# Shaping an antibody Fv against a Planctomycetota RNA-binding protein

The target is an RNA-binding protein from a Planctomycetota bacterium, or possibly one domain of it.

Target sequence: MAGSNEISRRDGLTLAQAVKAAGLAETGGQGKFIIREGQIRVNGVPETKPGAQLKVGDRIAMDGEPEWIVTE

Starting Fv, numbered sequentially along each chain: VH: EVQLVESGGGLVQPGGSLRLSCAASGFTSDKAEMHWVRQAPGKGLEWVAGIFLSSGRTYYADSVKGRFTISADTSKNTAYLQMNSLRAEDTAVYYCAREEPESGDGMAYWGQGTLVTVSS VL: DIQMTQSPSSLSASVGDRVTITCRASQDINNYLAWYQQKPGKAPKLLISWADSLQSGVPSRFSGSGSGTDFTLTISSLQPEDFATYYCQQNLDFPLTFGQGTKVEIK

Modelled complex:
């Protein structure tokens, strides 16, 4: 059973793509908004660039939501 | 009907200060971004600063960091741009603009602009 | 910072012409690209968001395409009211940045 909160990086993964894939936002516009507003943390630190490239092992968090991890 | 109206532009000497206001009406949500975008005479558009109305988070272009401060008073439906240590290159028409996450990706609402002239 | 370069800087065209304007980003911006129209003395008007999505009330002769770094705005049959300056803008990361603009003039 895969860990329920994993997102594959594969060919590359931006924070905006990860937020949408994790269901932390319903639309791309909402995802961009909450990232730029500062609601998303990567490895415990707010990340405000929707275009930030994620690495395997990065942890993505939002208050009130389960944490997600980037995998291969 | 929705509307953004800028005010506070004028003539100022280098080193001086001005405060611009952007009065908003007709909007029903504070889930939005407010931005200042300027245009020097005969030139293109330059983003200056942005604020997220609900969180108060702010962002600035490098050309204005430390000199300009964007703020908002949601009880008055007004955004502000405090401009200090003004320089000749700050001369421009200043627009306020609004972006909402539900309106797509872009600044869908703009004011008419207010002219700031920095000259001796 | 993400730089946006438009081409051409200006063009002359006749009513009825097909007009194409290009915009290049200095790095991958996916589809976070907006197009604006600005007439003299007026504020910019948002035409297209998400690279290819027309804003409400924008005539269907306007279309956008592209993703990544290369984007195009097309006016399929130029009308008298389309003579204006057009700007692309990346809306991915702060600082938000615009192309230098393309002025479309009457031939």
């Amino acid at each position: 059973m895969a860990g329920s909160n994993e997102i594959s990086r594969r060919d590359g993964l931006t924070l905006a793509q990860a937020v949408k894939a994790a269901g932390l936002a319903e639309t791309g516009g909402q995802g961009k908004f909450i990232i730029r507003e500062g609601q998303i943390r990567v490895n415990g630190v707010p990340e405000t660039k929707p275009g930030a490239q994620l690495k395997v092992g990065d942890r993505i968090a939002m208050d009130g939501e389960p944490e997600w991890i980037v995998t291969e | 009907e929705v509307q953004l109206v800028e005010s506070g532009g004028g003539l100022v000497q280098p080193g001086g200060s001005l405060r611009l206001s952007c009065a908003a009406s007709g909007f029903t949500s504070d889930k939005a971004e407010m931005h200042w975008v300027r245009q020097a005479p005969g030139k293109g558009l330059e983003w200056v600063a942005g604020i997220f109305l609900s969180s108060g988070r702010t962002y600035y272009a490098d050309s204005v960091k430390g000199r300009f401060t964007i703020s908002a008073d949601t009880s008055k439906n007004t955004a502000y741009l405090q401009m200090n240590s003004l320089r000749a290159e700050d001369t421009a028409v200043y627009y306020c603009a609004r972006e909402e996450p539900e309106s797509g990706d872009g600044m869908a609402y703009w004011g008419q602009g207010t002219l700031v002239t920095v000259s001796s | 910072d993400i730089q946006m370069t438009q081409s051409p800087s200006s063009l002359s065209a006749s009513v009825g012409d097909r007009v194409t304007i290009t915009c290049r980003a200095s790095q991958d911006i996916n589809n976070y690209l907006a197009w604006y129209q600005q007439k003299p003395g007026k504020a910019p008007k948002l035409l297209i968001s998400w690279a290819d999505s027309l804003q409400s009330g924008v005539p269907s002769r306007f279309s956008g395409s592209g993703s990544g770094t290369d984007f195009t705005l097309t006016i399929s049959s130029l009308q008298p009211e389309d003579f204006a300056t057009y700007y692309c803008q990346q809306n991915l990361d702060f600082p938000l940045t615009f192309g230098q603009g393309t002025k479309v003039e009457i031939k």

Every structure and binding effect here comes from computation, so each is a plausible estimate and none is a measurement.

## CDR-H2 and its neighbors

The first step is VH F52V, in CDR-H2, and its predicted effect is strongly positive. VH Phe52 lies against Phe33, Arg36 and Glu37 on a target helix, and the smaller valine still reaches all three. Around it, VH Lys31 gains a salt bridge to target Glu37, while VH Glu33 and the VL Leu92 backbone make new contacts with target Arg36. Removing the ring probably lets the surfaces settle together. This design becomes the current lead.

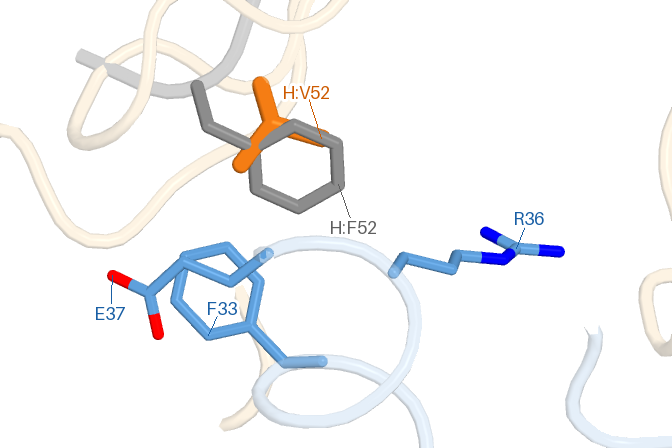
VH F52V beside target Phe33, Arg36 and Glu37, with the old side chain gray, the new one orange and target residues blue. Each close-up shows one of several predicted models, with close polar atoms joined by dashes; the discussion ignores those that don't recur across predictions.

Next, VH Y59A and VH P101L together have a negative predicted effect. In CDR-H2, alanine cannot replace the hydrogen bond from VH Tyr59 to the target Arg36 backbone. In CDR-H3, leucine rests on target Phe33 as proline did, but the salt bridges from VH Lys31 to target Glu37 and VH Asp105 to target Lys32 disappear. Either change could be responsible, and neither is kept.

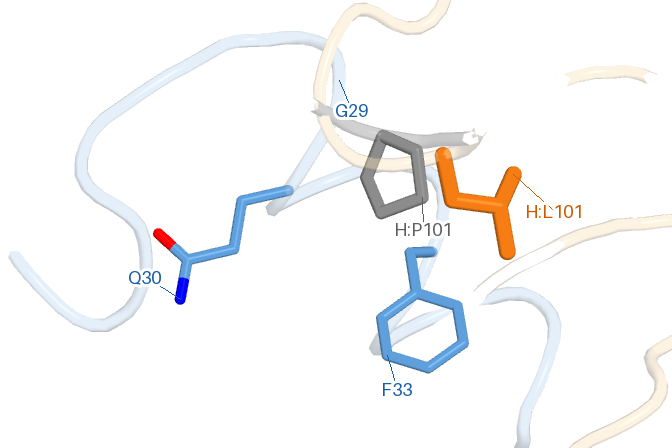
VH P101L with target Gly29, Gln30 and Phe33.

## The VL loops and the VH flank

Pairing VL N30D with VL N91D gives a positive predicted effect. VL Asp30, in CDR-L1, turns a faint contact with target Gln17 into a hydrogen bond. In CDR-L3, VL Asn91 already hydrogen-bonds to target Lys32 and Arg36; aspartate retains the bonds made through its backbone and adds salt bridges to both. VH Glu99 also pairs with that arginine, although the VH Lys31 bridge is lost. An acid suits these basic neighbors, but the credit belongs to the two changes jointly. Both enter the current lead.

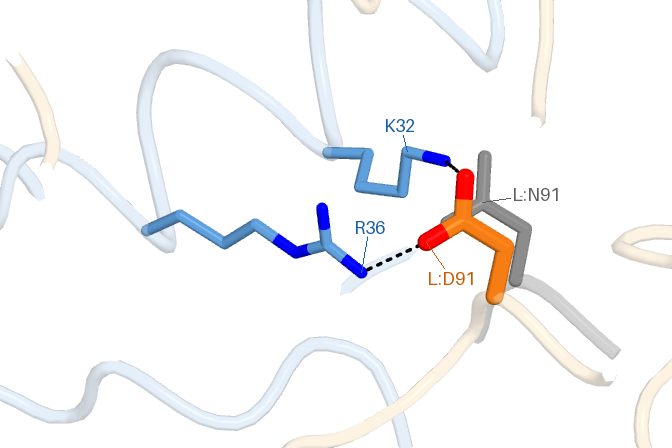
VL N91D with target Lys32 and Arg36.

For VH S55L with VH Y59F, the predicted effect is neutral. Both CDR-H2 residues lose a hydroxyl and its hydrogen bond to the target backbone, at Glu37 and Arg36 respectively. Leucine still lies against target Glu37 and phenylalanine against target Thr48, so packing may be enough here. The current lead stands.

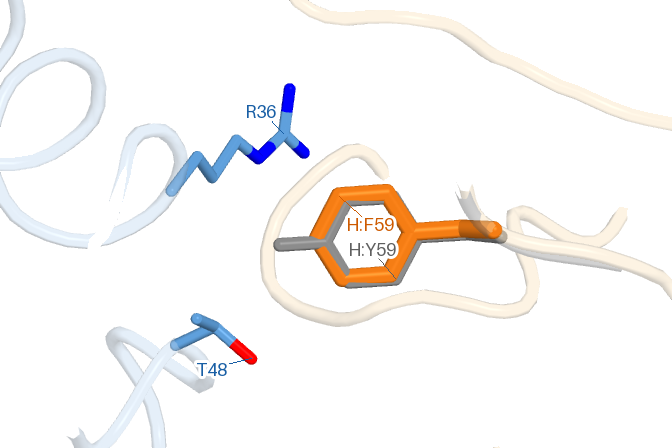
VH Y59F with target Arg36 and Thr48.

The following step combines VH A32L and VL L92Q, with a strongly negative predicted effect. VH position 32, in CDR-H1, only grazes target Phe33 before and after. In CDR-L3, the polar glutamine covers target Pro50 and Gly51 just as leucine did. These contacts do not explain the decline, and the pair is dropped.

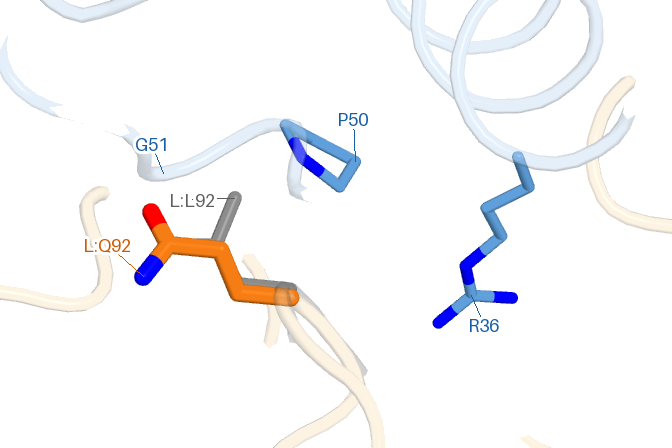
VL L92Q with target Arg36, Pro50 and Gly51.

## CDR-H3 and the target helix

With VH Y59Q and VH P101G, the predicted effect is positive. VH Gln59 gives up the tyrosine's hydrogen bond to target Arg36 and only brushes target Thr48. VH Gly101 trades proline's packing on target Phe33 for light contact with that residue, Gly29 and Gln30. The VH Gly104 backbone now hydrogen-bonds to target Lys32, and VL Trp50 regains contact with target Gly28, while the VH Asp105 salt bridge and VL Asp30 hydrogen bond vanish. Glycine may let CDR-H3 fit the helix better, though its contribution is not isolated. The current lead takes both changes.

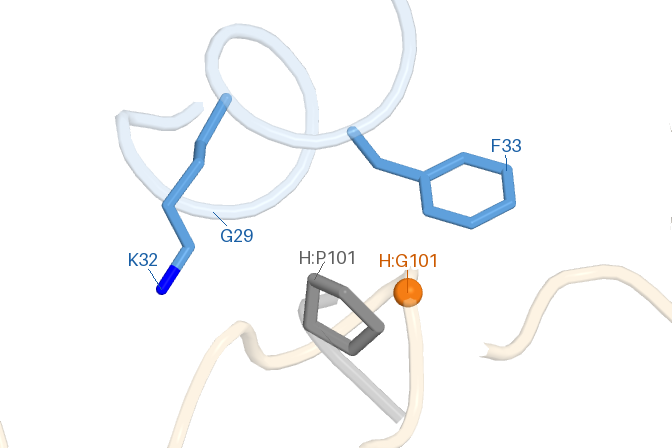
VH P101G with target Gly29, Lys32 and Phe33.

The predicted effect of VH D30S plus VH G101I is sharply negative. Serine loses a marginal CDR-H1 contact with target Phe33, while isoleucine packs against that ring. Hydrogen bonds from VH Ser55 to target Glu37 and from the VL Asp91 backbone to target Lys32 break. Both leucine and isoleucine at VH 101 have now appeared in poorer designs, suggesting that bulk is unwelcome, although each came with a second change. Neither change is retained.

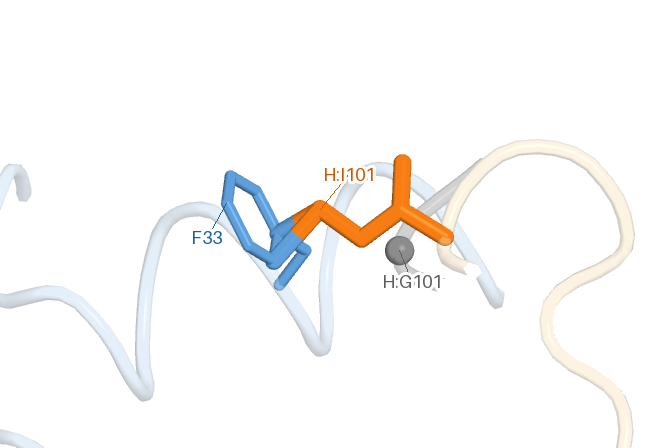
VH G101I with target Phe33.

## Around target Phe33, Arg36 and Glu37

On its own, VH V52E has a large negative predicted effect. Glutamate still touches target Phe33 and Glu37, but loses valine's contact with Arg36 and brings its charge close to that of Glu37. The VH Ser55 bond to the target backbone also goes. Repulsion is the likely cause: an acid that might complement the arginine must also face its acidic neighbor. Valine stays.

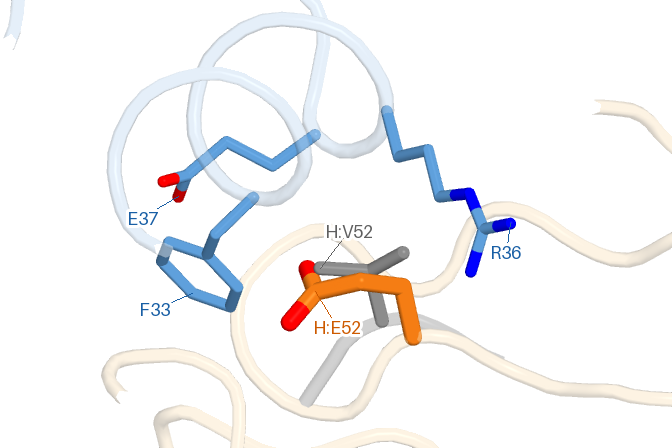
VH V52E with target Phe33, Arg36 and Glu37.

Changing VH D30N and VL F94L together leaves the prediction essentially unchanged. Asparagine gives up the slight contact with target Phe33. In CDR-L3, leucine loses the ring's packing on target Arg36 and merely skims target Lys49. Neither original contact seems essential, and the current lead remains.

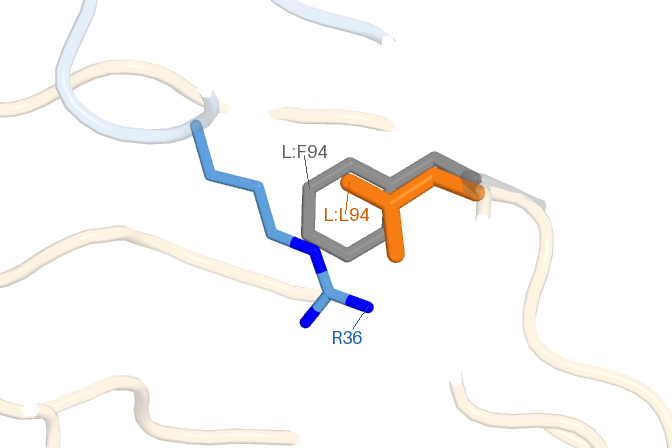
VL F94L with target Arg36.

Two conservative changes, VH E33D and VH V52L, produce a strongly negative predicted effect. VH Glu33, in CDR-H1, packs against target Phe33 and Arg36 and forms a salt bridge with the latter. Aspartate, one carbon shorter, hardly reaches the arginine. Leucine at VH 52 keeps target Arg36 and Glu37 but loses Phe33. Reach and shape appear to matter even when charge and hydrophobicity are preserved. The pair is discarded.

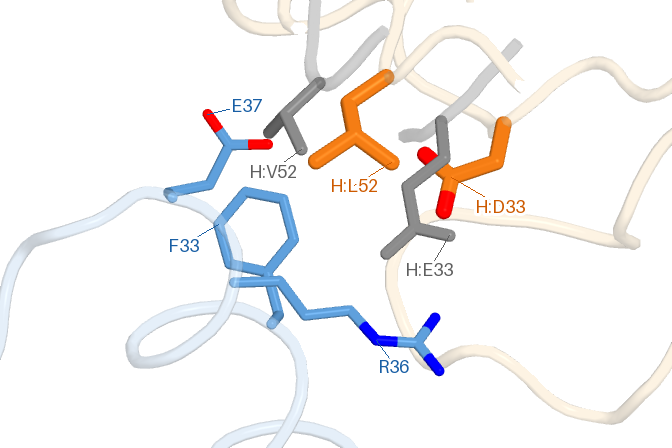
VH V52L and VH E33D with target Phe33, Arg36 and Glu37.

When VH D30N is paired with VL F94Y, the predicted effect is negligible. Asparagine grazes target Phe33 much as aspartate does. Tyrosine preserves the ring against target Arg36, and its backbone hydrogen-bonds to target Lys49. With leucine also tolerated, VL 94 looks permissive. The current lead is unchanged.

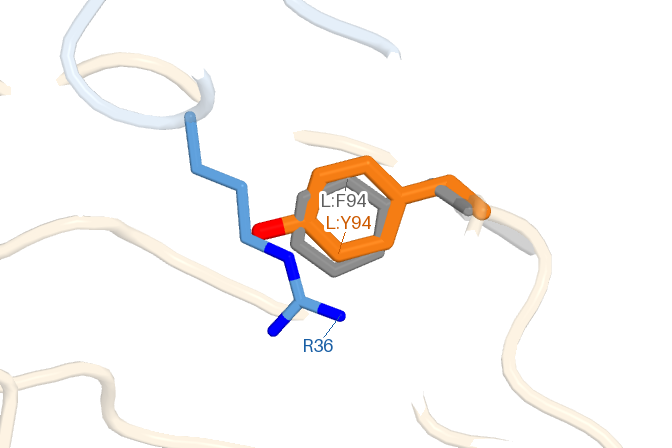
VL F94Y with target Arg36.

For VH E33Q with VH V52R, the predicted effect is severely negative. The variant cannot be placed reliably on the target, so its contacts are unknown. Glutamine removes the charge that pairs with target Arg36, and arginine puts a long, positive side chain where valine sits against that same residue. Either could plausibly unsettle the site, and both are rejected.

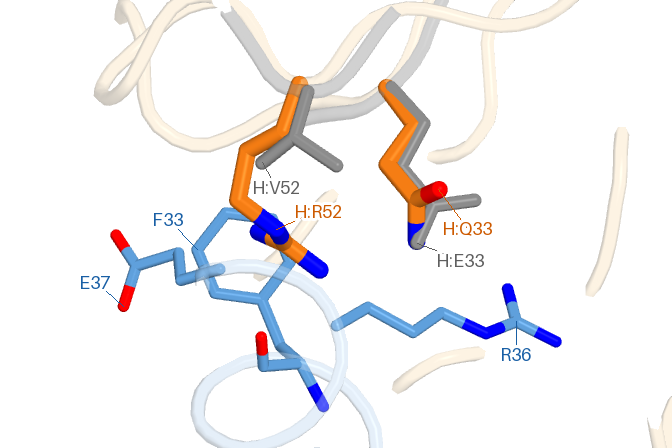
VH V52R and VH E33Q, laid onto the earlier design's pose, with target Phe33, Arg36 and Glu37.

## Charged and aromatic contacts across both chains

VH R57K makes no appreciable difference to the prediction. The CDR-H2 arginine hydrogen-bonds to the target Glu37 backbone and lies along target Gly38 and Thr48. Lysine loses the bond but packs against all three, so a long basic side chain of either kind seems adequate. The current lead keeps arginine.

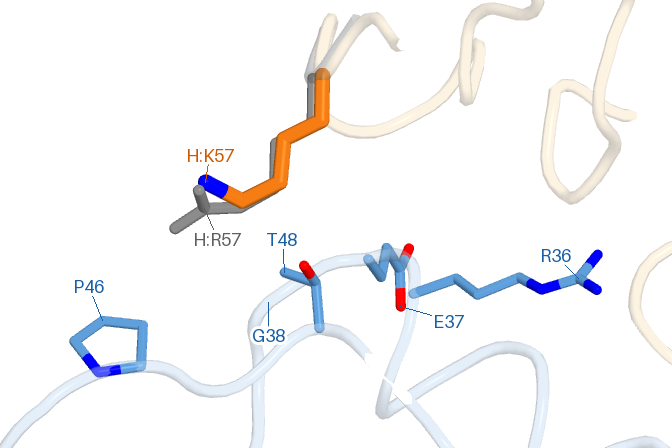
VH R57K with target Arg36, Glu37, Gly38, Pro46 and Thr48.

The predicted effect of VL D91F is also about neutral. Phenylalanine forfeits the salt bridges to target Lys32 and Arg36, and VH Glu99 loses its bridge to the arginine. However, the ring packs on the lysine, and the backbone bond to the arginine survives. Nonpolar contact may offset the lost charge pairs, so an acid is not the only option here. Aspartate stays.

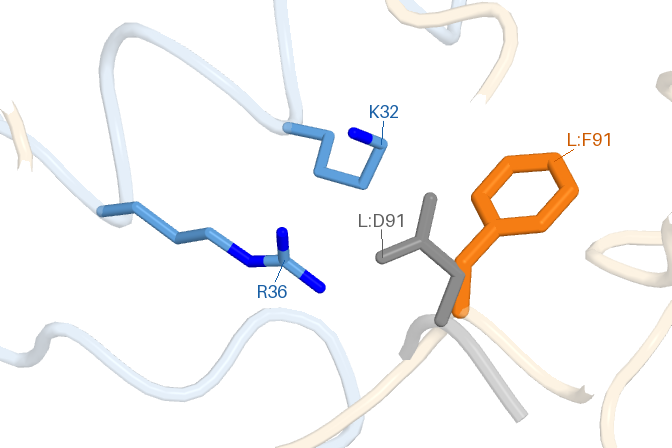
VL D91F with target Lys32 and Arg36.

In CDR-L1, VL D30Y together with VL Y32A has a negative predicted effect. The new tyrosine packs on target Gln17, which aspartate only brushes. Alanine, meanwhile, abandons the contact between VL Tyr32 and target Lys32, and the VH Ser55 bond to the target backbone is lost. A ring at the edge probably cannot replace one on the central lysine, though the changes are not tested separately. Neither is carried forward.

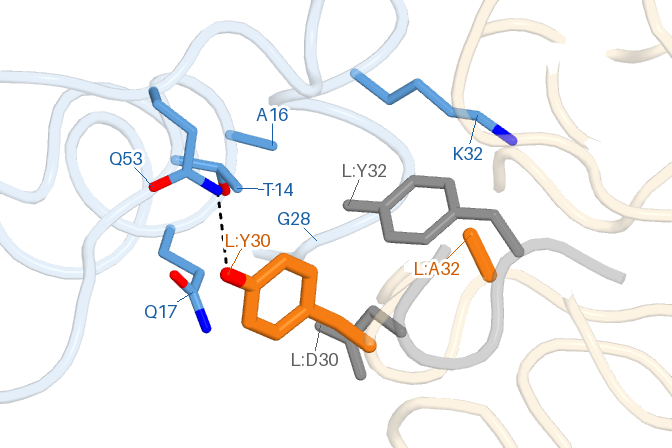
VL D30Y and VL Y32A with target Thr14, Ala16, Gln17, Gly28, Lys32 and Gln53.

Introducing VH E33W alone also yields a negative predicted effect. Tryptophan covers target Phe33 and Arg36 but cannot form glutamate's salt bridge. VH Val52 loses its contact with the arginine, and the CDR-H2 hydrogen bonds to target Glu37 are rearranged. Together with the aspartate and glutamine variants, this suggests that the position needs both charge and reach. Glutamate is retained.

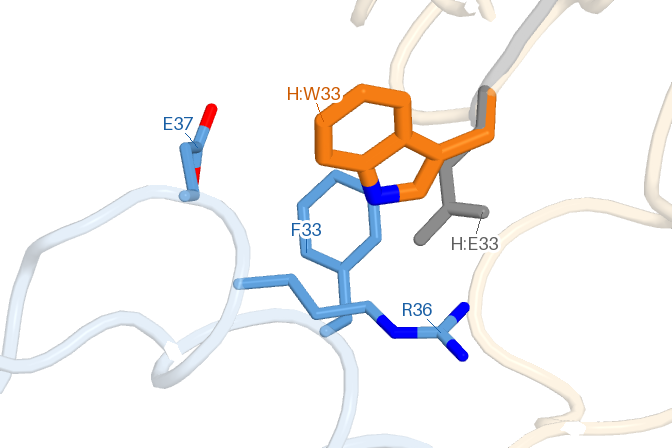
VH E33W with target Phe33, Arg36 and Glu37.

Tested singly, VH A32L has a strongly negative predicted effect. Like alanine, leucine scarcely touches target Phe33. Elsewhere, VH Ser55 loses its bond to the target backbone and VL Asp93 gains packing on target Gly51, which hardly explains so large a drop. The extra bulk may disturb CDR-H1 itself. This change could also account for the earlier decline alongside VL L92Q, leaving the effect of that glutamine unresolved. Alanine stays.

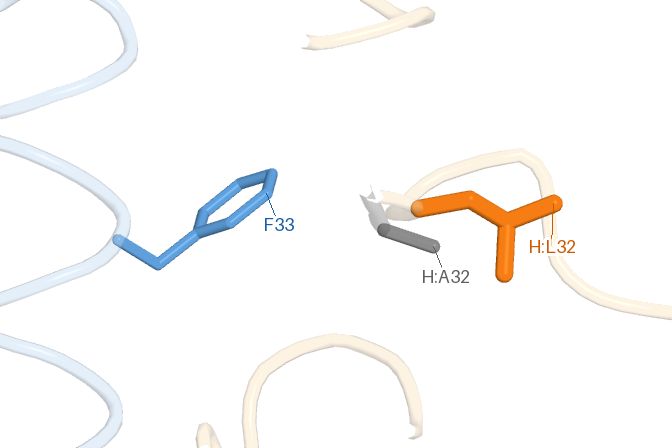
VH A32L with target Phe33.

## What this target favors

The best design carries VH F52V, Y59Q and P101G with VL N30D and N91D. It has a confidently modelled interface and is predicted to bind far better than the starting Fv.

Final sequence: VH: EVQLVESGGGLVQPGGSLRLSCAASGFTSDKAEMHWVRQAPGKGLEWVAGIVLSSGRTQYADSVKGRFTISADTSKNTAYLQMNSLRAEDTAVYYCAREEGESGDGMAYWGQGTLVTVSS VL: DIQMTQSPSSLSASVGDRVTITCRASQDIDNYLAWYQQKPGKAPKLLISWADSLQSGVPSRFSGSGSGTDFTLTISSLQPEDFATYYCQQDLDFPLTFGQGTKVEIK

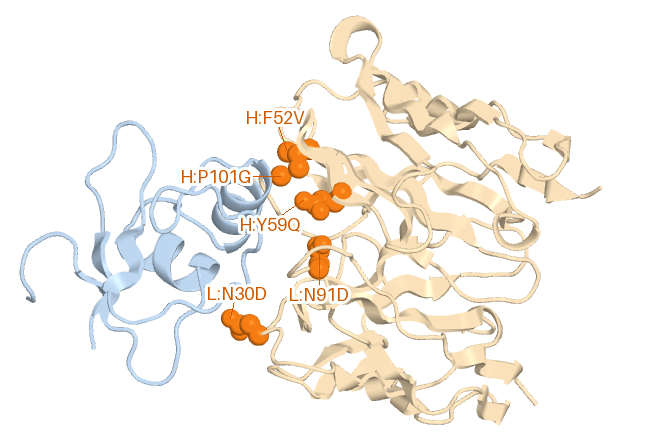
The final complex, with the target pale blue, the Fv pale orange and side chains that differ from the start shown as orange spheres.

The modelled interface centers on target Lys32, Phe33, Arg36 and Glu37. The predictions favor compact, nonpolar valine at VH 52, the only change shown to help by itself, and glutamate at VH 33 to reach target Arg36. VH Glu99 and VL Asp91 pair with both basic target residues, although a ring also serves at VL 91. On less direct evidence, the predictions favor tyrosine at VL 32 against target Lys32 and glycine at VH 101 beside the helix. VH 55, 57 and 59 and VL 94 appear to allow some variety.

The predictions disfavor charge or extra bulk at VH 52, shortening or neutralizing VH Glu33, and large aliphatic side chains at VH 101. They also favor keeping VH 32 small, even though it makes almost no contact with the target.